Side-chain swaps in a minibinder for a Paenibacillus carrier protein

The target is a carrier domain-containing protein from Paenibacillus.

Target sequence: MNRDAIEHEIAGIIQNMLKLPFVDADTDLIGETGVLDSLTVMRLLAEIERRYDFTLDEDDLTLDSISSIKRLAEWVIHSKQAGQ

Starting binder sequence: SVVEEFEEQYEANKRTWKKLKKMVKRDKKEAKKMSGKERKKMEKLVKDFEESLKDTEKELNERRKVFGDLAKESKSPEEILEKYKERFPNVNN

Predicted complex (target, then binder):
């Protein structure tokens, strides 16, 4: 799996959800400068599960892993490899 | 039906909400094992996200109630969806 491609796909999902002109791998998702509330995080995770065909396991997820697109892409890669 | 699809989505959202709540509870305990600036940054992130989760639960409950009321008073599935979207104009499903 290509990390840059996954980062780009996640950015596209967020851009569409929030109607934003630009989102990149360095965009903060949560926290003081974050663009997502928890409802949007839930919808993002559901779309990721659907798009990458795996089921969210909360034991593998941390606030750090959803804090940026880069971290979230890393989590997707590890989750896909582990769930196979 | 439109009503069944809404209830399925509500239940799926509620399951994910519960998973995030468990994640936050665990991260809160893990933050106490950190020290210095790292601990303080993580504790603030946990606190802010936990508060966001409480707001999301209220939103999910409100959306369910409004949809239910519209389902009772509307003449067609199209009317339900139109009025629901009017009430929640930025809803992404």
């Amino acid at each position: 799996m290509n990390r840059d491609a996954i980062e780009h796909e996640i950015a596209g999902i967020i851009q569409n959800m929030l109607k934003l002109p630009f989102v990149d791998a360095d965009t903060d998702l949560i926290g003081e400068t974050g663009v997502l509330d928890s409802l949007t995080v839930m919808r993002l995770l559901a779309e990721i599960e659907r798009r990458y065909d795996f089921t969210l396991d909360e034991d593998d997820l941390t606030l750090d892993s959803i804090s940026s697109i880069k971290r979230l892409a890393e989590w997707v890669i590890h989750s896909k490899q582990a769930g196979q | 039906s439109v009503v069944e699809e809404f209830e399925e989505q509500y239940e799926a959202n509620k399951r994910t909400w519960k998973k995030l709540k468990k994640m936050v509870k665990r991260d809160k305990k893990e933050a106490k094992k950190m020290s210095g600036k790292e601990r303080k940054k993580m504790e603030k992130l946990v606190k802010d996200f936990e508060e966001s989760l409480k707001d999301t639960e209220k939103e999910l409950n409100e959306r369910r109630k409004v949809f239910g009321d519209l389902a009772k008073e509307s003449k067609s599935p199209e009317e339900i969806l139109e009025k629901y979207k009017e009430r929640f104009p930025n809803v992404n499903n």

All structures and binding effects described here are computed rather than measured.

The first step makes two swaps in the binder, Trp17→Met in helix 1 and Thr56→Trp in helix 2, and predicted binding is much weaker. Both original residues lie against target Met42, and Thr56 also hydrogen-bonds to target Ser38 and the Leu39 backbone. The variant cannot be placed reliably, perhaps because tryptophan is too bulky for the threonine's site. The starting design remains the reference, the best so far, on which each step builds.

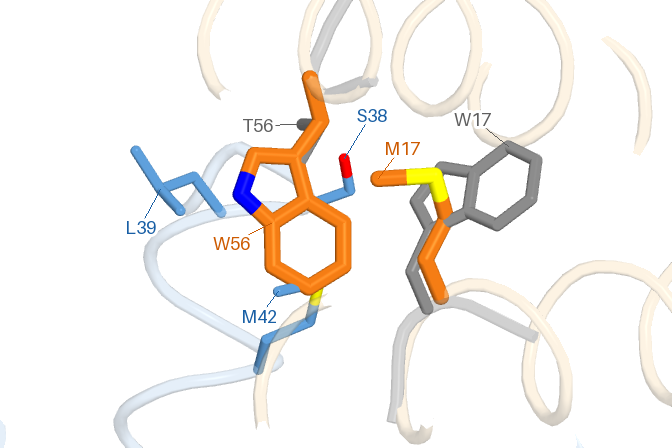
Trp17→Met and Thr56→Trp overlaid on the earlier pose, with old side chains gray, new ones orange, and target Ser38, Leu39 and Met42 blue. Here and below, any dashes link polar atoms that lie close in one sampled model; some don't hold up in repeat predictions, and the text doesn't count them.

With Met23→Leu and Asp27→Tyr, both in helix 1, the design is less likely to bind, by the model. The new residues keep the old contacts along target Leu61, Thr62 and Leu63. The cost may lie elsewhere, since packing against target Ile30, Leu56 and Asp59 is reduced.

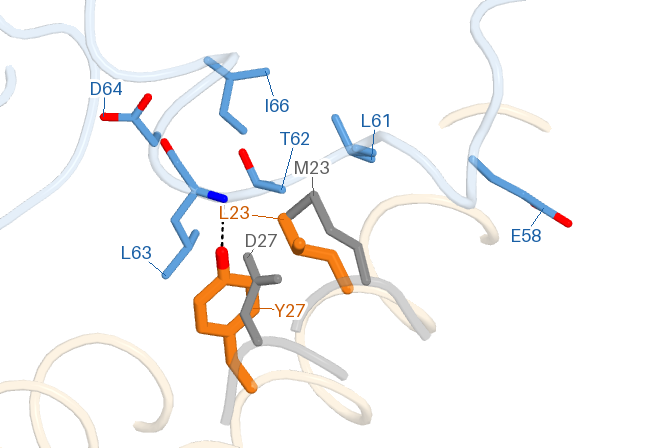
Met23→Leu and Asp27→Tyr beside target Leu61, Thr62 and Leu63.

Leu53→Gln and Leu60→Ala, in helix 2, make predicted binding far weaker. Gln53 only grazes target Ser38, where leucine rested, and Ala60 gives up a faint contact with target Leu39 and Met42. Lost nonpolar surface may be responsible, along with binder Arg63 approaching the like-charged target Arg43.

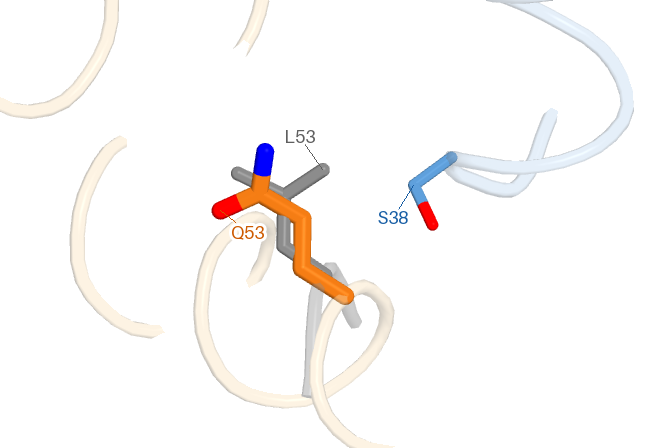
Leu53→Gln beside target Ser38.

The next step, Met23→Trp with Leu53→Tyr, leaves the design much less likely to bind, by the model. Trp23 trades target Thr62 and Leu63 for Leu45 and Glu58, while Tyr53 finds no lasting partner. Binder Asp27 and Val46 also stop packing against target Leu63, suggesting that the larger rings disturb the fit.

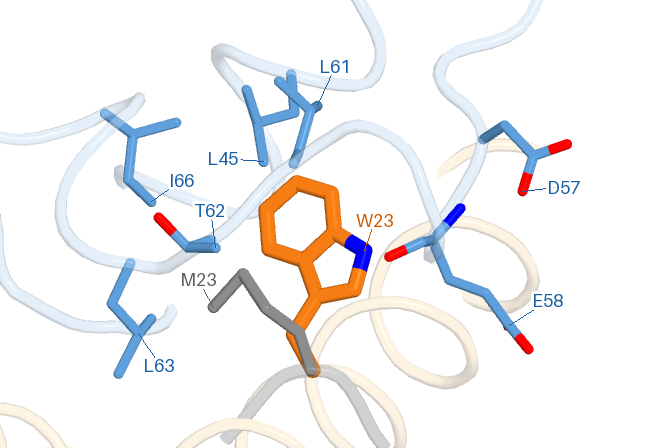
Met23→Trp among target Leu45, Glu58, Leu61 and Leu63.

Predicted binding is far weaker after Leu20→Glu and Arg26→Gln in helix 1. In the reference, Leu20 meets target Met42, and Arg26 hydrogen-bonds to the backbone of target Glu58 and Leu61. No dependable complex emerges for the variant. A charge beside the nonpolar methionine is plausibly costly, as is the shorter reach of glutamine.

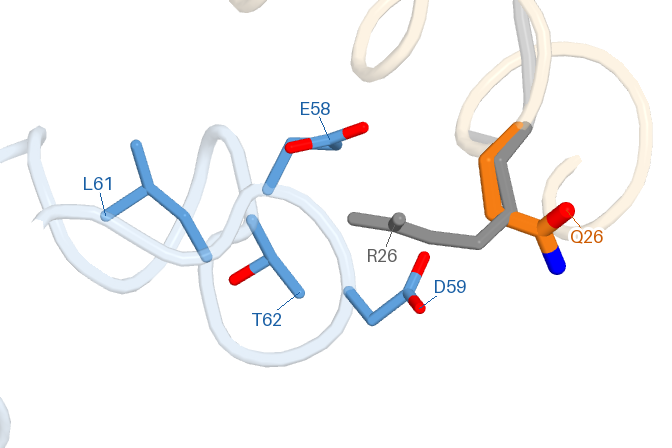
Arg26→Gln overlaid on the earlier pose, near target Glu58, Asp59 and Leu61.

Pairing Phe49→Val with Arg63→Ile in helix 2 gives much weaker predicted binding. Arg63 only skims target Leu39, but Phe49 spans target Ile30, Ser38, Val41, Leu63 and Ile66. The variant's position is uncertain, though valine is probably too small to cover this largely hydrophobic patch.

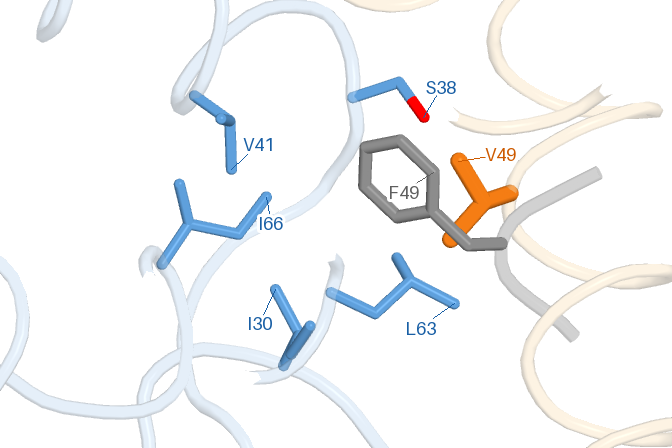
Phe49→Val with target Ile30, Val41, Leu63 and Ile66.

With Arg26→Lys and Phe49→Trp, predicted binding is stronger. Trp49 meets the same target residues as phenylalanine, and its larger ring may cover them more fully. Lys26 hydrogen-bonds to the target backbone at Glu58 and Asp59, while binder Leu20 and Met23 gain target Val41 and Ile66, respectively. Neither swap can be credited alone, and both pass into the new reference.

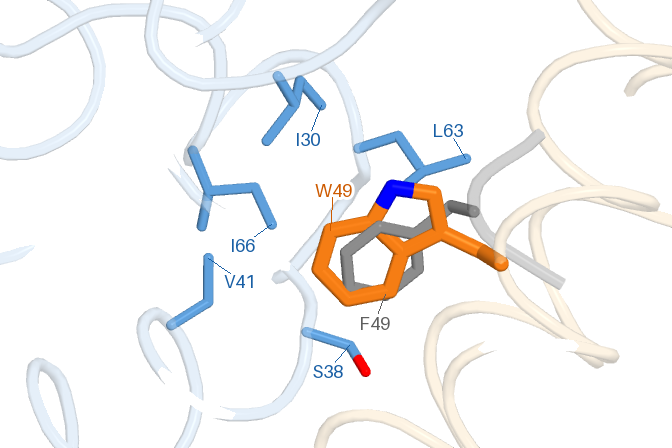
Phe49→Trp with target Ile30, Val41, Leu63 and Ile66.

Thr16→Asn in helix 1 and Trp49→Leu make the design far less likely to bind, by the model. Thr16 had rested against target Met42 and Leu45, and the variant has no convincing bound arrangement. Asparagine may be too polar there, and leucine, like valine earlier, may be a poor substitute for the ring at 49.

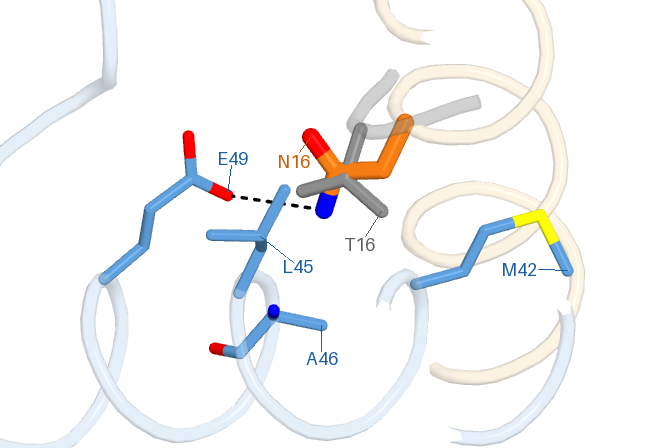
Thr16→Asn near target Met42 and Leu45.

The step combining Arg15→Tyr in helix 1 with Val91→Ile in the binder's tail yields weaker predicted binding. Position 15 shifts a glancing contact from target Glu49 to Glu58, Ile91 just brushes target Arg43, and binder Glu59 leaves target Leu39. These marginal changes do not clearly explain the result.

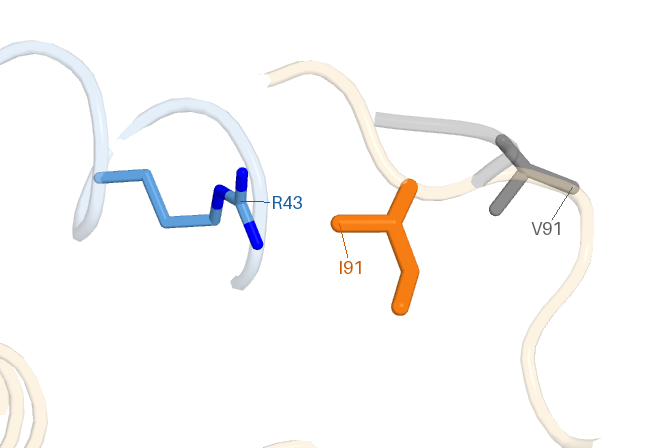
Val91→Ile near target Arg43.

After Met23→Glu and Ser52→Lys, the model finds binding much less likely. Met23 had nestled against target Leu61, Thr62, Leu63 and Ile66, while Ser52, in helix 2, hydrogen-bonded to target Ser38. The variant cannot be positioned with confidence. Glutamate probably suits the nonpolar site poorly, and lysine may be too long for the serine's close approach.

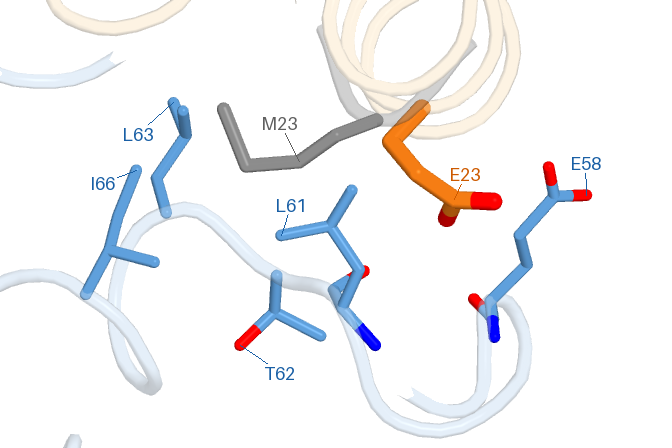
Met23→Glu among target Leu61, Thr62, Leu63 and Ile66.

Ala12→Leu and Lys19→Asp, both in helix 1, leave predicted binding far weaker. Lys19 had formed a salt bridge with target Glu49 and a hydrogen bond to the Leu56 backbone. Asp19 instead puts negative charge near target Glu49 and Glu58. This reversal apparently outweighs the new packing of Leu12 against target Ala46 and Glu49.

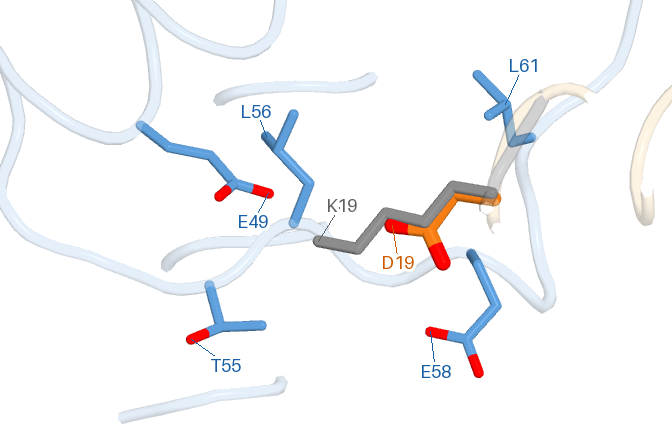
Lys19→Asp near target Glu49, Leu56 and Glu58.

A design carrying Trp17→Phe and Asn90→Asp is more likely to bind, by the model. Phe17 keeps an aromatic ring against target Met42. In the tail, where Asn90 had no stable partner, Asp90 makes a salt bridge and a backbone hydrogen bond with target Arg43, although binder Asn92 loses its bond to that residue. The charge pairing is a plausible source of the gain, but it is not tested alone. Both swaps join the reference.

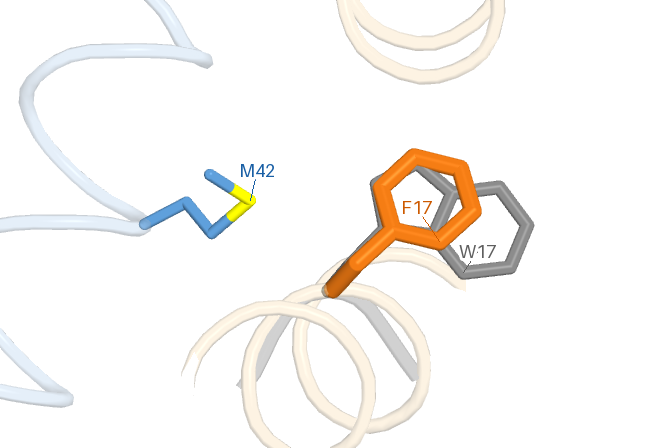
Trp17→Phe beside target Met42.

Predicted binding becomes much weaker with Thr16→Asp and Asp90→Phe. Asp16 gives up the packing against target Met42 and Leu45 and sits near target Glu49, which should repel it. Phe90 loses both links to target Arg43. Either change could account for the decline.

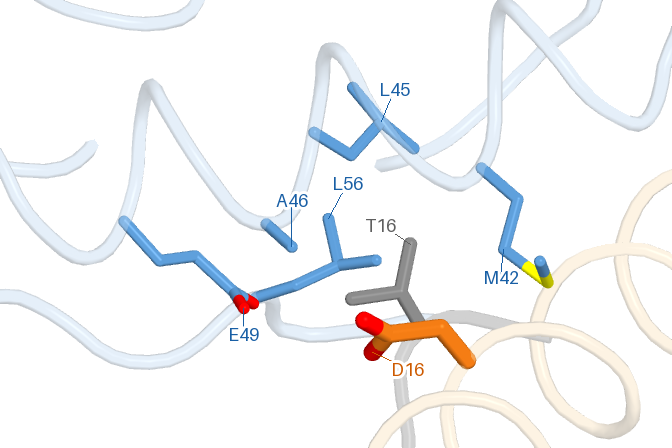
Thr16→Asp near target Met42, Leu45 and Glu49.

Leu53→Tyr together with Leu60→Gly makes binding far less likely, by the model. In the current reference these leucines touch target Ser38 and Met42, respectively, and the variant has no reliable placement. Glycine removes a side chain and tends to destabilize helices, while tyrosine may again fit poorly at 53.

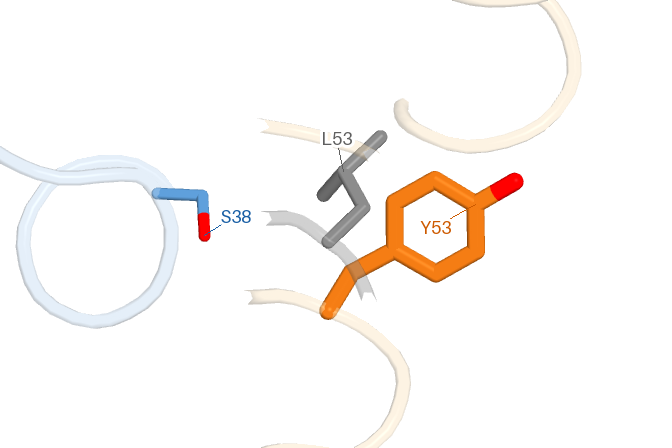
Leu53→Tyr beside target Ser38.

For Asp27→Glu and Leu53→Phe, predicted binding is weaker. Glu27 retains the hydrogen bond to the target Leu63 backbone, and Phe53 still meets target Ser38. The extra bulk may displace neighbours, since binder Met23 loses target Ile66, and binder Lys26 and Ser52 lose backbone hydrogen bonds with target Glu58 and Ser38.

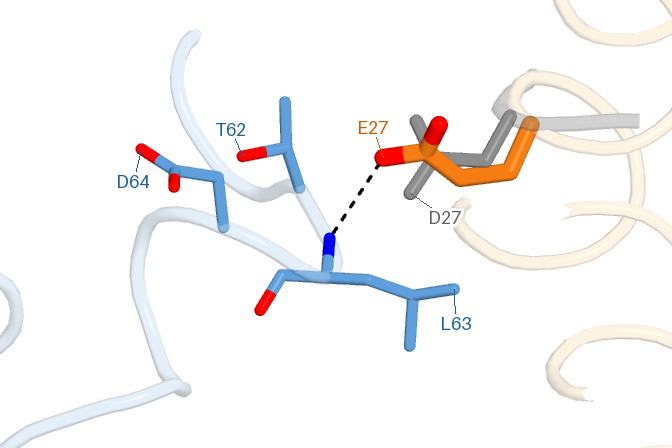
Asp27→Glu beside target Thr62, Leu63 and Asp64.

Ala12→Arg and Lys26→Arg leave predicted binding essentially unchanged. Where alanine grazed target Ala46, Arg12 lies against target Arg50, so repulsion may offset the added contact. Arg26, like lysine, hydrogen-bonds to the target backbone at Glu58 and Leu61. Neither swap is kept.

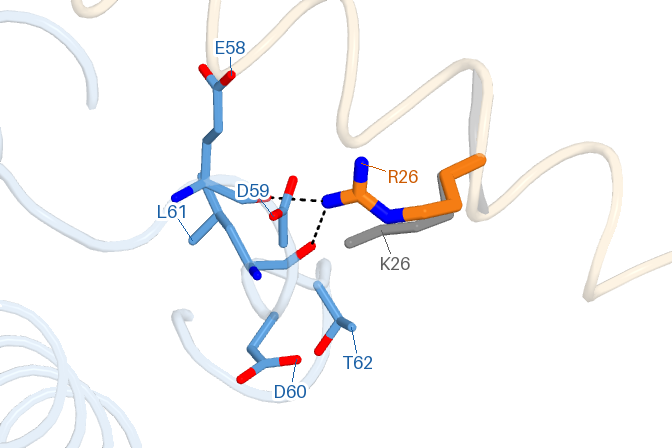
Lys26→Arg near target Glu58, Asp59 and Leu61.

Thr16→Val and Lys22→Arg, in helix 1, give stronger predicted binding. Valine resembles threonine in shape but has a methyl in place of the hydroxyl, and it adds target Ala46 to the contacts with Met42 and Leu45. A nonpolar preference here would also fit the earlier results with asparagine and aspartate. Arg22 keeps the lysine's salt bridge to target Glu58 and packs against it too, so either swap may contribute. Both enter the reference.

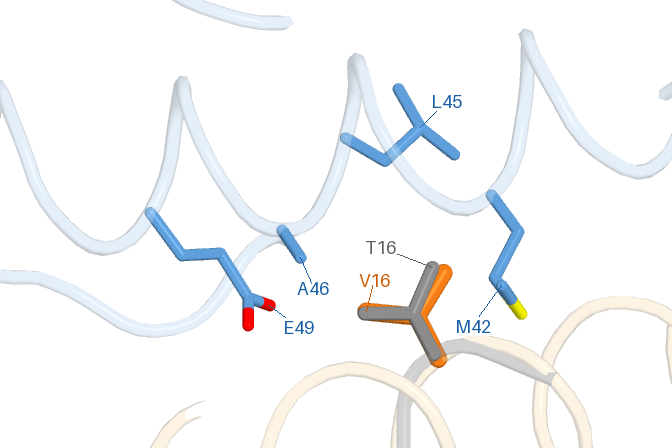
Thr16→Val with target Met42, Leu45 and Ala46.

With Arg22→Ser and Thr56→Asn, the design is much less likely to bind, by the model. Ser22 replaces the salt bridge to target Glu58 with a hydrogen bond. Asn56 bonds to the target Ser38 backbone but loses the bond to target Leu39 and the contact with Met42, suggesting that threonine's hydroxyl and methyl both matter.

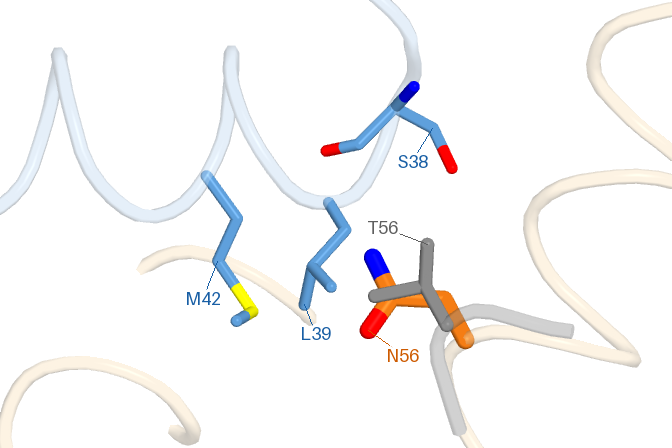
Thr56→Asn with target Ser38, Leu39 and Met42.

The best design overall carries Thr16→Val, Trp17→Phe, Lys22→Arg, Arg26→Lys, Phe49→Trp and Asn90→Asp. Its predicted binding is far stronger than that of the starting design, and its interface is modelled with confidence.

Final binder sequence: SVVEEFEEQYEANKRVFKKLKRMVKKDKKEAKKMSGKERKKMEKLVKDWEESLKDTEKELNERRKVFGDLAKESKSPEEILEKYKERFPDVNN

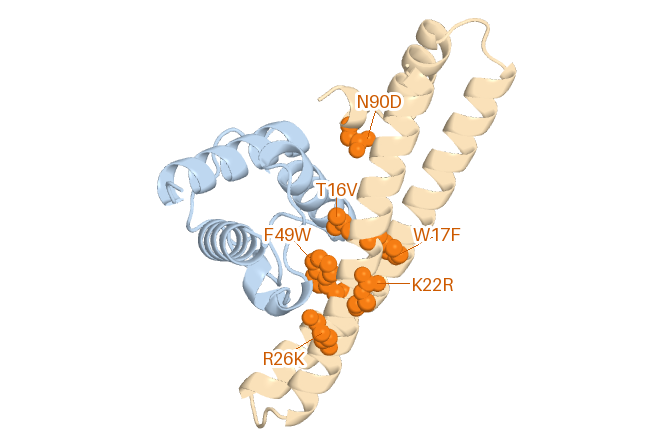
The final complex, with the target pale blue, the binder pale orange, and side chains that differ from the start as orange spheres.

Against this target, the predictions favor a binder that covers two hydrophobic areas, although paired swaps make each individual preference an inference. Around target Met42, they favor a small nonpolar residue at binder position 16, an aromatic ring at 17, and leucines at 20 and 60. Around target Leu63 and Ile66, they favor methionine at 23 and a large aromatic at 49. Target Ser38 appears best served by small hydroxyl-bearing residues at 52 and 56, with leucine at 53.

At the edges, the predictions favor positive residues at binder positions 19 and 22 for target Glu49 and Glu58, lysine or arginine at 26 and aspartate at 27 for the target backbone, and aspartate at 90 for target Arg43. They argue against acidic residues at binder positions 16, 19, 20 and 23, smaller aliphatic residues at 49, and bulky rings at 23, 53 and 56.